Researcher: The target is the glycine cleavage system H protein from Bdellovibrionales, or possibly one domain of it: MGFHVPEDLYYTKEHEWAQVDENIVTVGLTEFAQDQLGEVVYVDLPEEGQKVTQGQTFGVVESVKAVSDLFAPVSGTVIEVNSSLLDDPSSLNDDPNNDGWLVRIEMDSEKELANLLRAPEYKKLISEK

The binder is a nanobody, numbered sequentially along its chain, and it starts as: QVQLVESGGGLVQAGGSLRLSCAASGFTISGRRIAWYRQAPGKEREWVAAINLKRGTIKYADSVKGRFTISRDNAKNTVYLQMNSLKPEDTAVYYCYVYIGASYWGQGTQVTVSA

Modelled complex:
């Protein structure tokens, strides 16, 4: 049972992925996370301009069987929110690494990336579950 | 302090009806999404229905569509779940839920449906 774990991303222990492009970080849920949650019925995301802190909750995802907090991979300011998820969150299940992105954060410091996992470490984390 | 209190549960025969209430305090339900979940003994918690008062939308789990109706009374700061055509499979503790910077759950109300 293998999940797709792109090599170019950073990962949290709470199963968020982070794509870094200069100082802009795009955040989503991993394929493993959406599989564990089941069918997503709602997501609550912050507003543009809101500050977030690494390791702290920035939103929530509700599924048919669970409620799970969303944790910020880096500290910064939310500059874009995937508003399509507010109407129809199915992309979180169907295309978690692409259309299922959650927010984009302008990060405060690249130094926080050292606290995140890369693909080999994340693959090990989810294989032990 | 944010608080949700469920009431209206009880014992009812199959085919009967109950109306659950979720009374909110510490916040106004207007502009919020309030959801109902349920949990039967030995089973995982299950989403049942939600009313999004900000977006004006209502959604139901497939297992309850056509039998349950979610509504609200803004003056009483209360959300309701009208449960009709109850089945033994609906037996569970019913919880209401809101997210406002953090997750808040009520204490739950027991619904028991006998054959």
């Amino acid at each position: 049972m293998g999940f797709h774990v792109p090599e170019d991303l950073y990962y949290t222990k709470e199963h968020e992925w982070a794509q870094v492009d200069e100082n802009i970080v795009t955040v989503g849920l991993t394929e493993f996370a959406q599989d564990q949650l089941g069918e997503v019925v709602y997501v609550d995301l912050p507003e543009e301009g809101q500050k977030v802190t690494q390791g702290q909750t920035f939103g929530v995802v509700e599924s048919v069987k669970a409620v799970s907090d969303l944790f910020a991979p880096v500290s910064g300011t939310v500059i874009e929110v995937n508003s399509s998820l507010l109407d129809d969150p199915s992309s979180l299940n169907d295309d978690p690494n692409n259309d299922g992105w959650l927010v984009r954060i302008e990060m405060d410091s690249e130094k926080e990336l050292a606290n995140l996992l890369r693909a080999p470490e994340y693959k090990k984390l989810i294989s032990e579950k | 302090q944010v608080q949700l209190v469920e009431s209206g549960g009880g014992l009812v025969q199959a085919g009967g009806s109950l109306r659950l209430s979720c009374a909110a305090s510490g916040f106004t339900i207007s502009g919020r999404r309030i959801a109902w979940y349920r949990q039967a003994p030995g089973k995982e918690r299950e989403w049942v229905a939600a009313i999004n008062l900000k977006r004006g939308t209502i959604k139901y789990a497939d297992s309850v569509k056509g039998r349950f109706t979610i509504s609200r009374d803004n003056a009483k700061n209360t959300v309701y779940l009208q449960m009709n055509s109850l089945k033994p499979e609906d037996t569970a503790v019913y919880y209401c839920y809101v997210y406002i910077g953090a997750s808040y759950w009520g204490q739950g109300t027991q619904v028991t449906v006998s054959a």

How does it sit?

Modeller: Every structure and shift in binding here is computed, not measured. The nanobody lies against target strands and an adjoining loop. Its Arg33 and Tyr37 meet target Glu62, while its Tyr37, Tyr97 and Trp105 surround target Val67. Binder Trp47 rests on target Val41 and Val64, Tyr99 covers target Val60, and Arg55 reaches target Leu86 and Asp87.

Researcher: The first round changes the binder by p.Arg33Tyr/p.Tyr99Arg. In CDR1, Arg33 lies against target Tyr42 and forms a salt bridge with Glu62. In CDR3, Tyr99 covers target Asp44, Gly59 and Val60. What happens?

Modeller: Computed binding drops sharply, and no reliable pose emerges. Removing a charge pair and an aromatic contact together could explain it. The starting design remains the current lead.

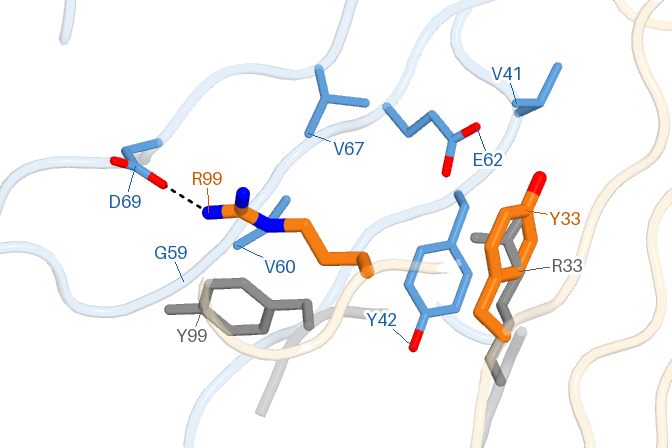
Binder changes p.Arg33Tyr/p.Tyr99Arg, old side chains gray and new ones orange, with target Tyr42, Val60 and Glu62 in blue. These views use one predicted model apiece and draw its polar contacts as dashes; the text counts only contacts that most of the models share.

Researcher: What about p.Asn52Leu/p.Tyr99Phe/p.Ser103Asn? Besides Tyr99, this involves CDR2's Asn52, which grazes target Tyr42, and CDR3's Ser103, which brushes target Val60, Val67 and Asp69.

Modeller: Predicted affinity is much lower, and the placement is uncertain. Phenylalanine keeps the ring, so the missing hydroxyl or either other change could be responsible.

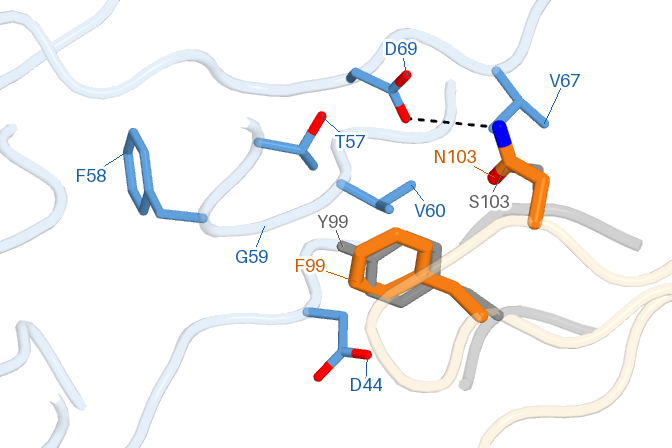
Changes p.Tyr99Phe/p.Ser103Asn near target Asp44, Val60 and Val67.

Researcher: And p.Arg32Asn/p.Ala102Gly/p.Ser103Ile? Only Ser103 has even light contacts that persist.

Modeller: Computed binding goes up, making this the current lead. Ile103 settles against target Val60 and Val67, while the other two stay uninvolved. Binder Tyr97 takes over the hydrogen bond to target Glu62 from Tyr37, which now bonds to the target's Ser63 backbone. Binder Glu44 pairs with target Lys65. A branched hydrocarbon plausibly suits the two valines, though its contribution isn't isolated.

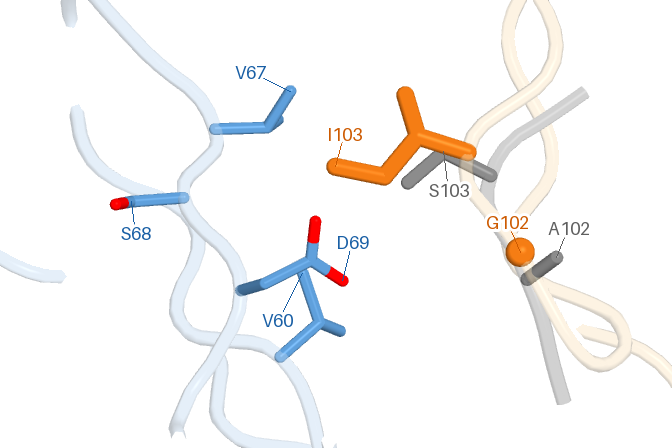
Changes p.Ala102Gly/p.Ser103Ile beside target Val60 and Val67.

Researcher: Take p.Arg33Thr/p.Tyr97Val. Arg33 has its salt bridge, and Tyr97, in CDR3, bonds to target Glu62 and leans on Val67.

Modeller: Predicted affinity falls far below the current lead's, with no dependable pose. Both short replacements probably leave target Glu62 out of reach.

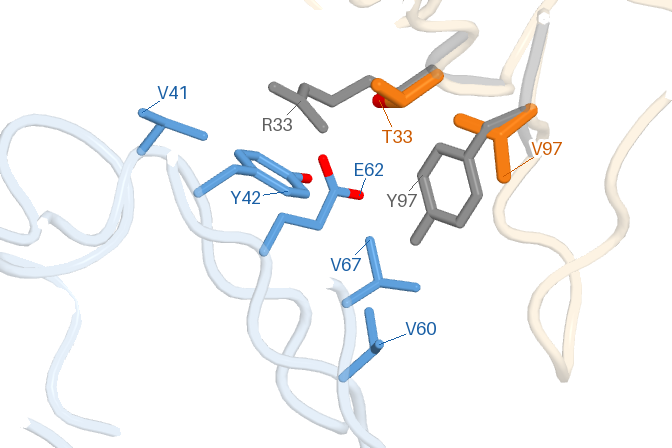
Changes p.Arg33Thr/p.Tyr97Val, overlaid on the earlier pose, near target Glu62 and Val67.

Researcher: How does p.Arg33Trp/p.Lys59Leu fare? Unlike Arg33, CDR2's Lys59 only skims the target, at Val41 and Asp87.

Modeller: Computed binding goes down steeply, and the complex is poorly defined. With Lys59 so peripheral, suspicion falls on position 33, where tryptophan offers bulk but no charge.

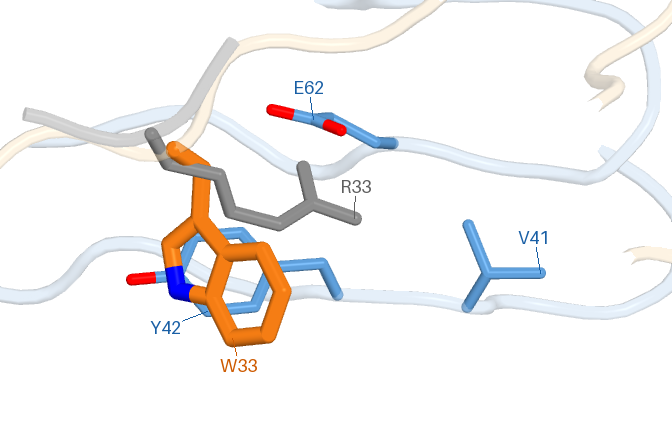
Change p.Arg33Trp, overlaid on the earlier pose, with target Tyr42 and Glu62.

Researcher: Consider p.Asn52Asp/p.Tyr97Val/p.Ile103His. These residues respectively graze target Tyr42, bond to Glu62, and cover Val60 and Val67.

Modeller: Predicted affinity is lower, so the current lead stands. Asp52 hydrogen-bonds to target Tyr42, and His103 to target Asp69 and the Val67 backbone. But Val97 loses target Glu62 and scarcely reaches Val67, and the salt bridge to target Lys65 disappears. The new bonds apparently cannot make up for those losses.

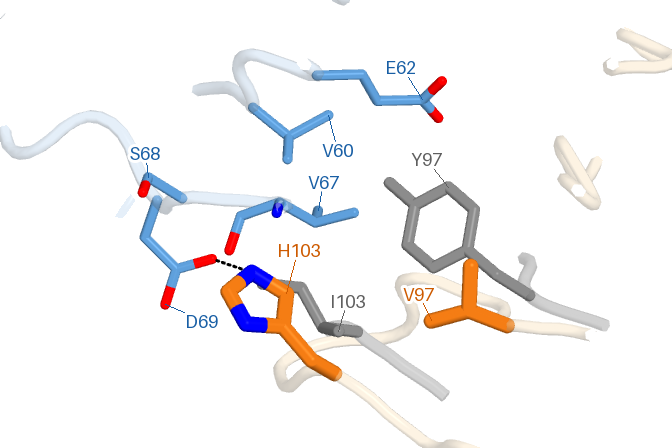
Changes p.Tyr97Val/p.Ile103His among target Glu62, Val67 and Asp69.

Researcher: What of p.Arg33Lys/p.Asn52Gly/p.Tyr99Gly, at the salt bridge, the light touch on target Tyr42 and the ring over target Val60?

Modeller: There is a large fall in computed binding, and no trustworthy pose. Lysine keeps the charge, but two side chains vanish alongside it, so this says little about lysine alone.

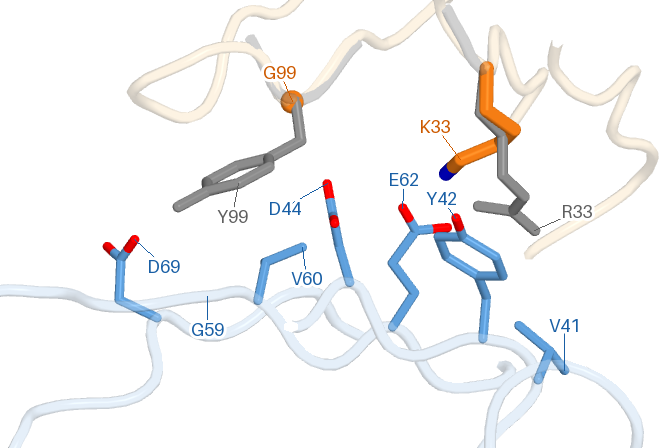
Changes p.Arg33Lys/p.Tyr99Gly, overlaid on the earlier pose, near target Val60 and Glu62.

Researcher: And p.Tyr99Trp/p.Gly101Leu? Tyr99 covers target Asp44, Gly59 and Val60, while Gly101 makes no lasting contact.

Modeller: Predicted affinity is higher, and this becomes the current lead. Trp99 keeps those contacts, extends to target Thr57 and Phe58, and hydrogen-bonds to Asp69. Leu101 just brushes target Thr57, and Ile103 shifts from target Val60 to Ser68. The broader indole probably suits the flat surface at the glycine while offering its NH to the aspartate, though Leu101 may contribute.

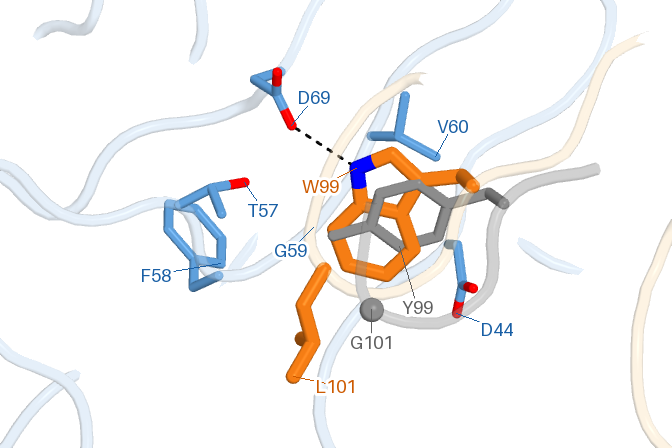
Changes p.Tyr99Trp/p.Gly101Leu over target Thr57, Gly59 and Asp69.

Researcher: Then p.Trp99Asn/p.Leu101Glu, at those same two positions?

Modeller: Computed binding goes down, so tryptophan and leucine stay. Asn99 bonds to target Asp44 and touches Val60, but loses the rest, and Glu101 finds no stable partner. Ile103 slips back toward target Val60. The smaller footprint is a likely cause.

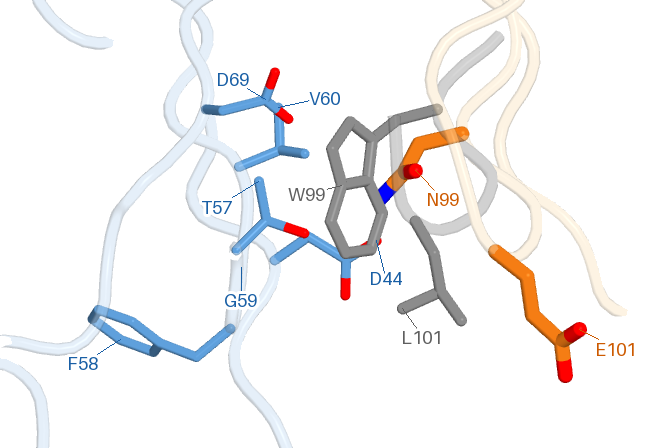
Changes p.Trp99Asn/p.Leu101Glu near target Asp44 and Val60.

Researcher: What does p.Asn52Asp/p.Leu53Met do in CDR2? Asn52 grazes target Tyr42, and Leu53 has no regular partner.

Modeller: It raises predicted affinity and gives a new current lead. The changed residues gain no contacts, but binder Arg55 now lies against target Tyr42 and bonds to the Val43 backbone. Perhaps Asp52 helps orient that arginine. If so, the other changes masked the benefit when Asp52 appeared earlier.

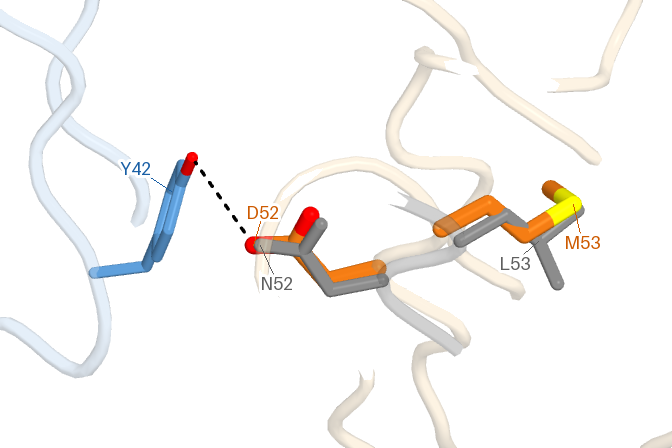
Changes p.Asn52Asp/p.Leu53Met beside target Tyr42.

Researcher: How about p.Arg33Leu/p.Ile103Pro? Arg33 sits against target Tyr42 and Glu62, and Ile103 against target Val67, Ser68 and Asp69.

Modeller: Computed binding plunges, leaving no credible pose. Leucine cannot form the salt bridge, and proline may distort CDR3.

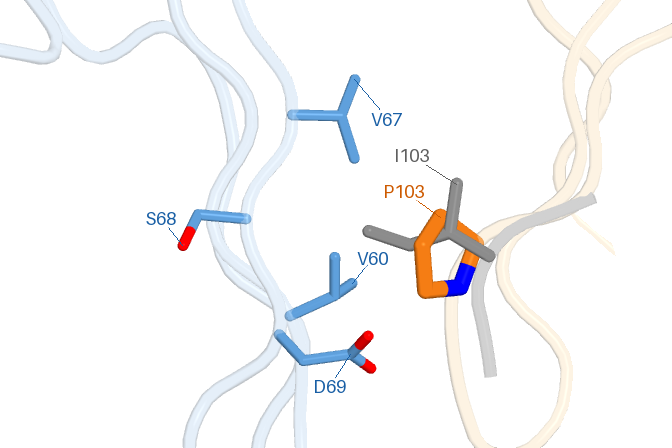
Change p.Ile103Pro, overlaid on the earlier pose, with target Val67, Ser68 and Asp69.

Researcher: And p.Arg33Phe/p.Arg55Gly? Both arginines flank target Tyr42, and Arg55 also bonds to the target backbone at Val43 and Leu86.

Modeller: Predicted affinity is far lower, without a settled arrangement. Neither replacement can supply the arginines' polar contacts, which may be why.

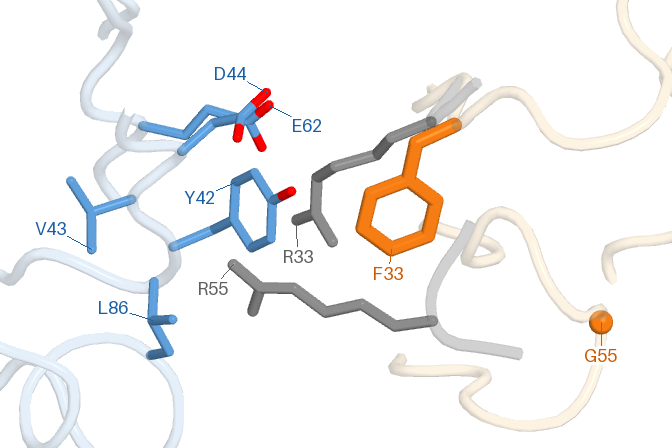
Changes p.Arg33Phe/p.Arg55Gly, overlaid on the earlier pose, near target Tyr42, Glu62 and Leu86.

Researcher: Suppose p.Arg33Tyr/p.Tyr97Gly, changing both partners of target Glu62?

Modeller: The drop in computed binding is severe, and the docking is unclear. A tyrosine at 33 seems unable to replace both the charge and the deleted ring.

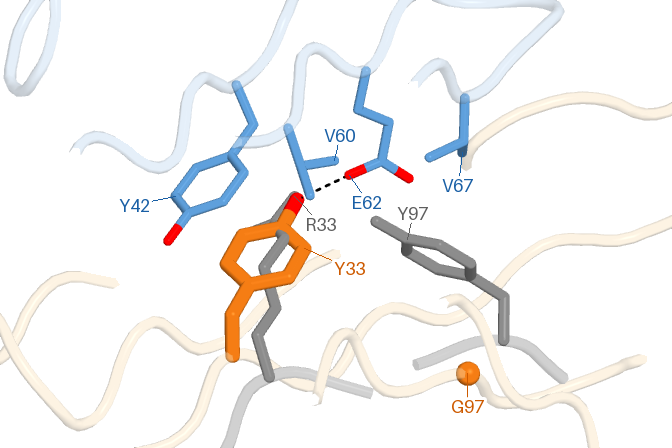
Changes p.Arg33Tyr/p.Tyr97Gly around target Glu62 and Val67.

Researcher: What about p.Arg55Leu/p.Trp99Tyr/p.Ile103Val? Arg55 holds the target backbone, Trp99 spans target Phe58 to Val60 and bonds to Asp69, and Ile103 covers target Val67 to Asp69.

Modeller: Predicted affinity ends up much lower, although a pose survives. Leu55 loses contact, and Val103 keeps only target Val67. Tyr99 bonds to target Thr57 and the Gly59 backbone but gives up Phe58 and Asp69. A new salt bridge from binder Lys54 to target Glu47 apparently cannot offset the combined losses.

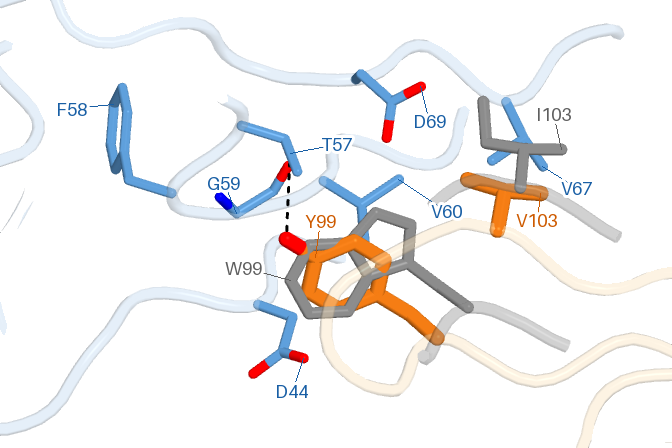
Changes p.Trp99Tyr/p.Ile103Val near target Thr57, Val67 and Asp69.

Researcher: And p.Tyr97Asn/p.Trp99Val, at the rings against target Glu62 and Val60?

Modeller: Computed binding goes down heavily, with no convincing pose. The smaller side chains probably leave much of the strand surface uncovered.

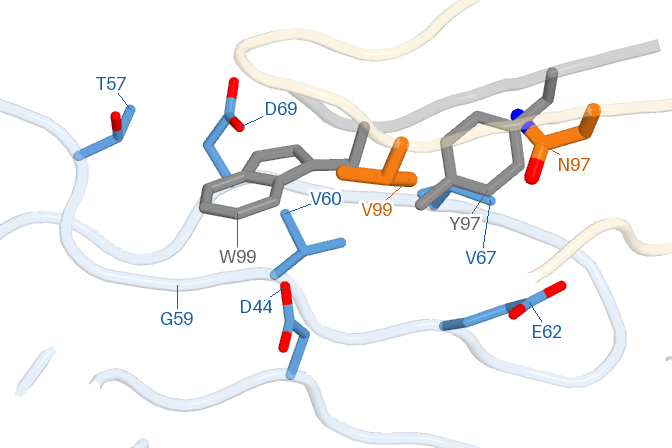
Changes p.Tyr97Asn/p.Trp99Val with target Val60, Glu62 and Val67.

Researcher: How does p.Arg33Asp/p.Arg55Ser do, at the arginines flanking target Tyr42?

Modeller: Much lower affinity is predicted, and the pose is unresolved. Aspartate would likely repel target Glu62, and serine is probably too short for the backbone bonds.

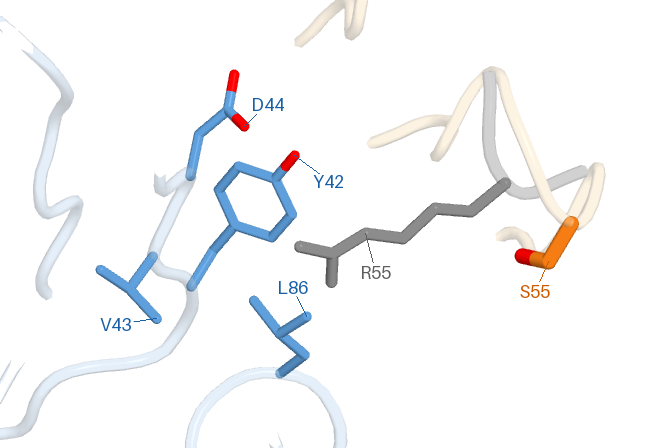
Change p.Arg55Ser, overlaid on the earlier pose, near target Tyr42, Val43 and Leu86.

Researcher: Take p.Trp99Ala/p.Ile103Met, where both old residues contact target Asp69 and the strands nearby.

Modeller: Computed binding falls a long way, and no clear placement remains. Losing the indole is a plausible cause, so methionine cannot be judged separately.

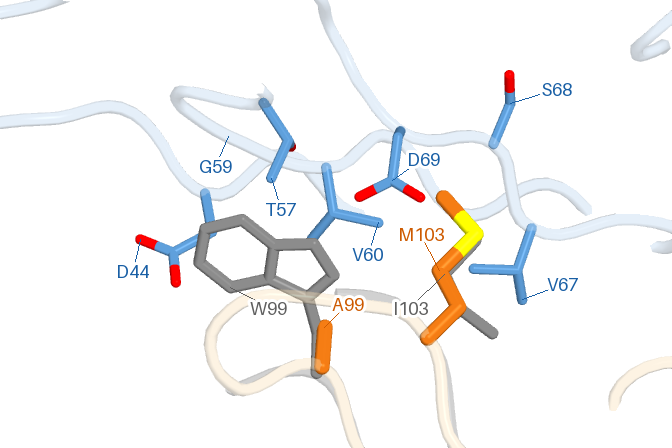
Changes p.Trp99Ala/p.Ile103Met, overlaid on the earlier pose, near target Val60, Val67 and Asp69.

Researcher: And p.Arg33Ile/p.Tyr97Ile, at the salt bridge and hydrogen bond to target Glu62?

Modeller: Predicted affinity is again far lower, with no firm pose. Two hydrocarbons would leave that carboxylate without its polar partners.

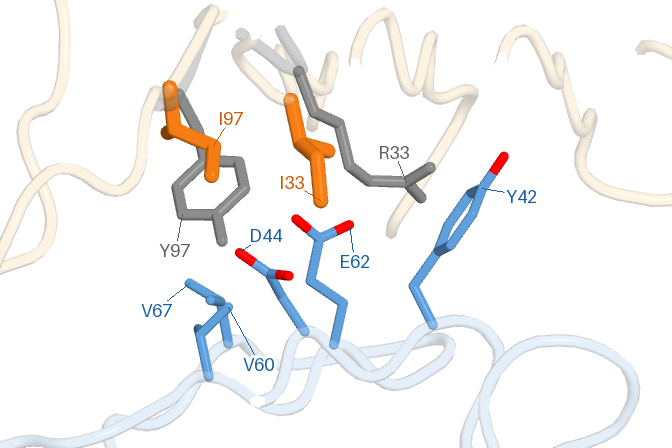
Changes p.Arg33Ile/p.Tyr97Ile around target Glu62 and Val67.

Researcher: Which design comes out best?

Modeller: The current lead, carrying p.Arg32Asn/p.Asn52Asp/p.Leu53Met/p.Tyr99Trp/p.Gly101Leu/p.Ala102Gly/p.Ser103Ile. Its predicted affinity is far higher than the starting design's, and its modelled interface is confident. Its sequence is: QVQLVESGGGLVQAGGSLRLSCAASGFTISGNRIAWYRQAPGKEREWVAAIDMKRGTIKYADSVKGRFTISRDNAKNTVYLQMNSLKPEDTAVYYCYVWILGIYWGQGTQVTVSA

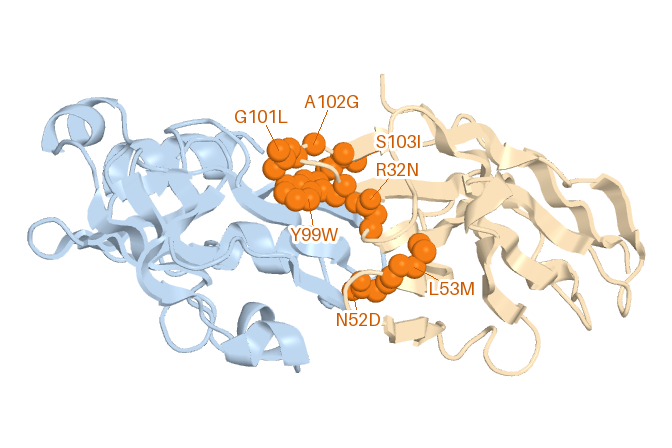
The final complex, target pale blue and binder pale orange, with side chains that differ from the start as orange spheres.

Researcher: What does this target want from a binder?

Modeller: The predictions favor giving target Glu62 both a positive partner and a hydrogen-bond donor, here Arg33 and Tyr97. They favor a broad aromatic donor, Trp99, across target Phe58 to Val60 and Asp69, and a branched hydrophobe, Ile103, beside target Val67. Arg55 supplies long-reaching donors for the target backbone. Framework residues complete the interface, though no round changes them: Tyr37 and Trp105 on target Val67, Trp47 on target Val41 and Val64, and Glu44 opposite target Lys65.

The predictions argue against replacing either arginine or shrinking the rings at 97 and 99, even when new hydrogen bonds appear in exchange. Every round combines changes, so these preferences are inferred from the overall pattern.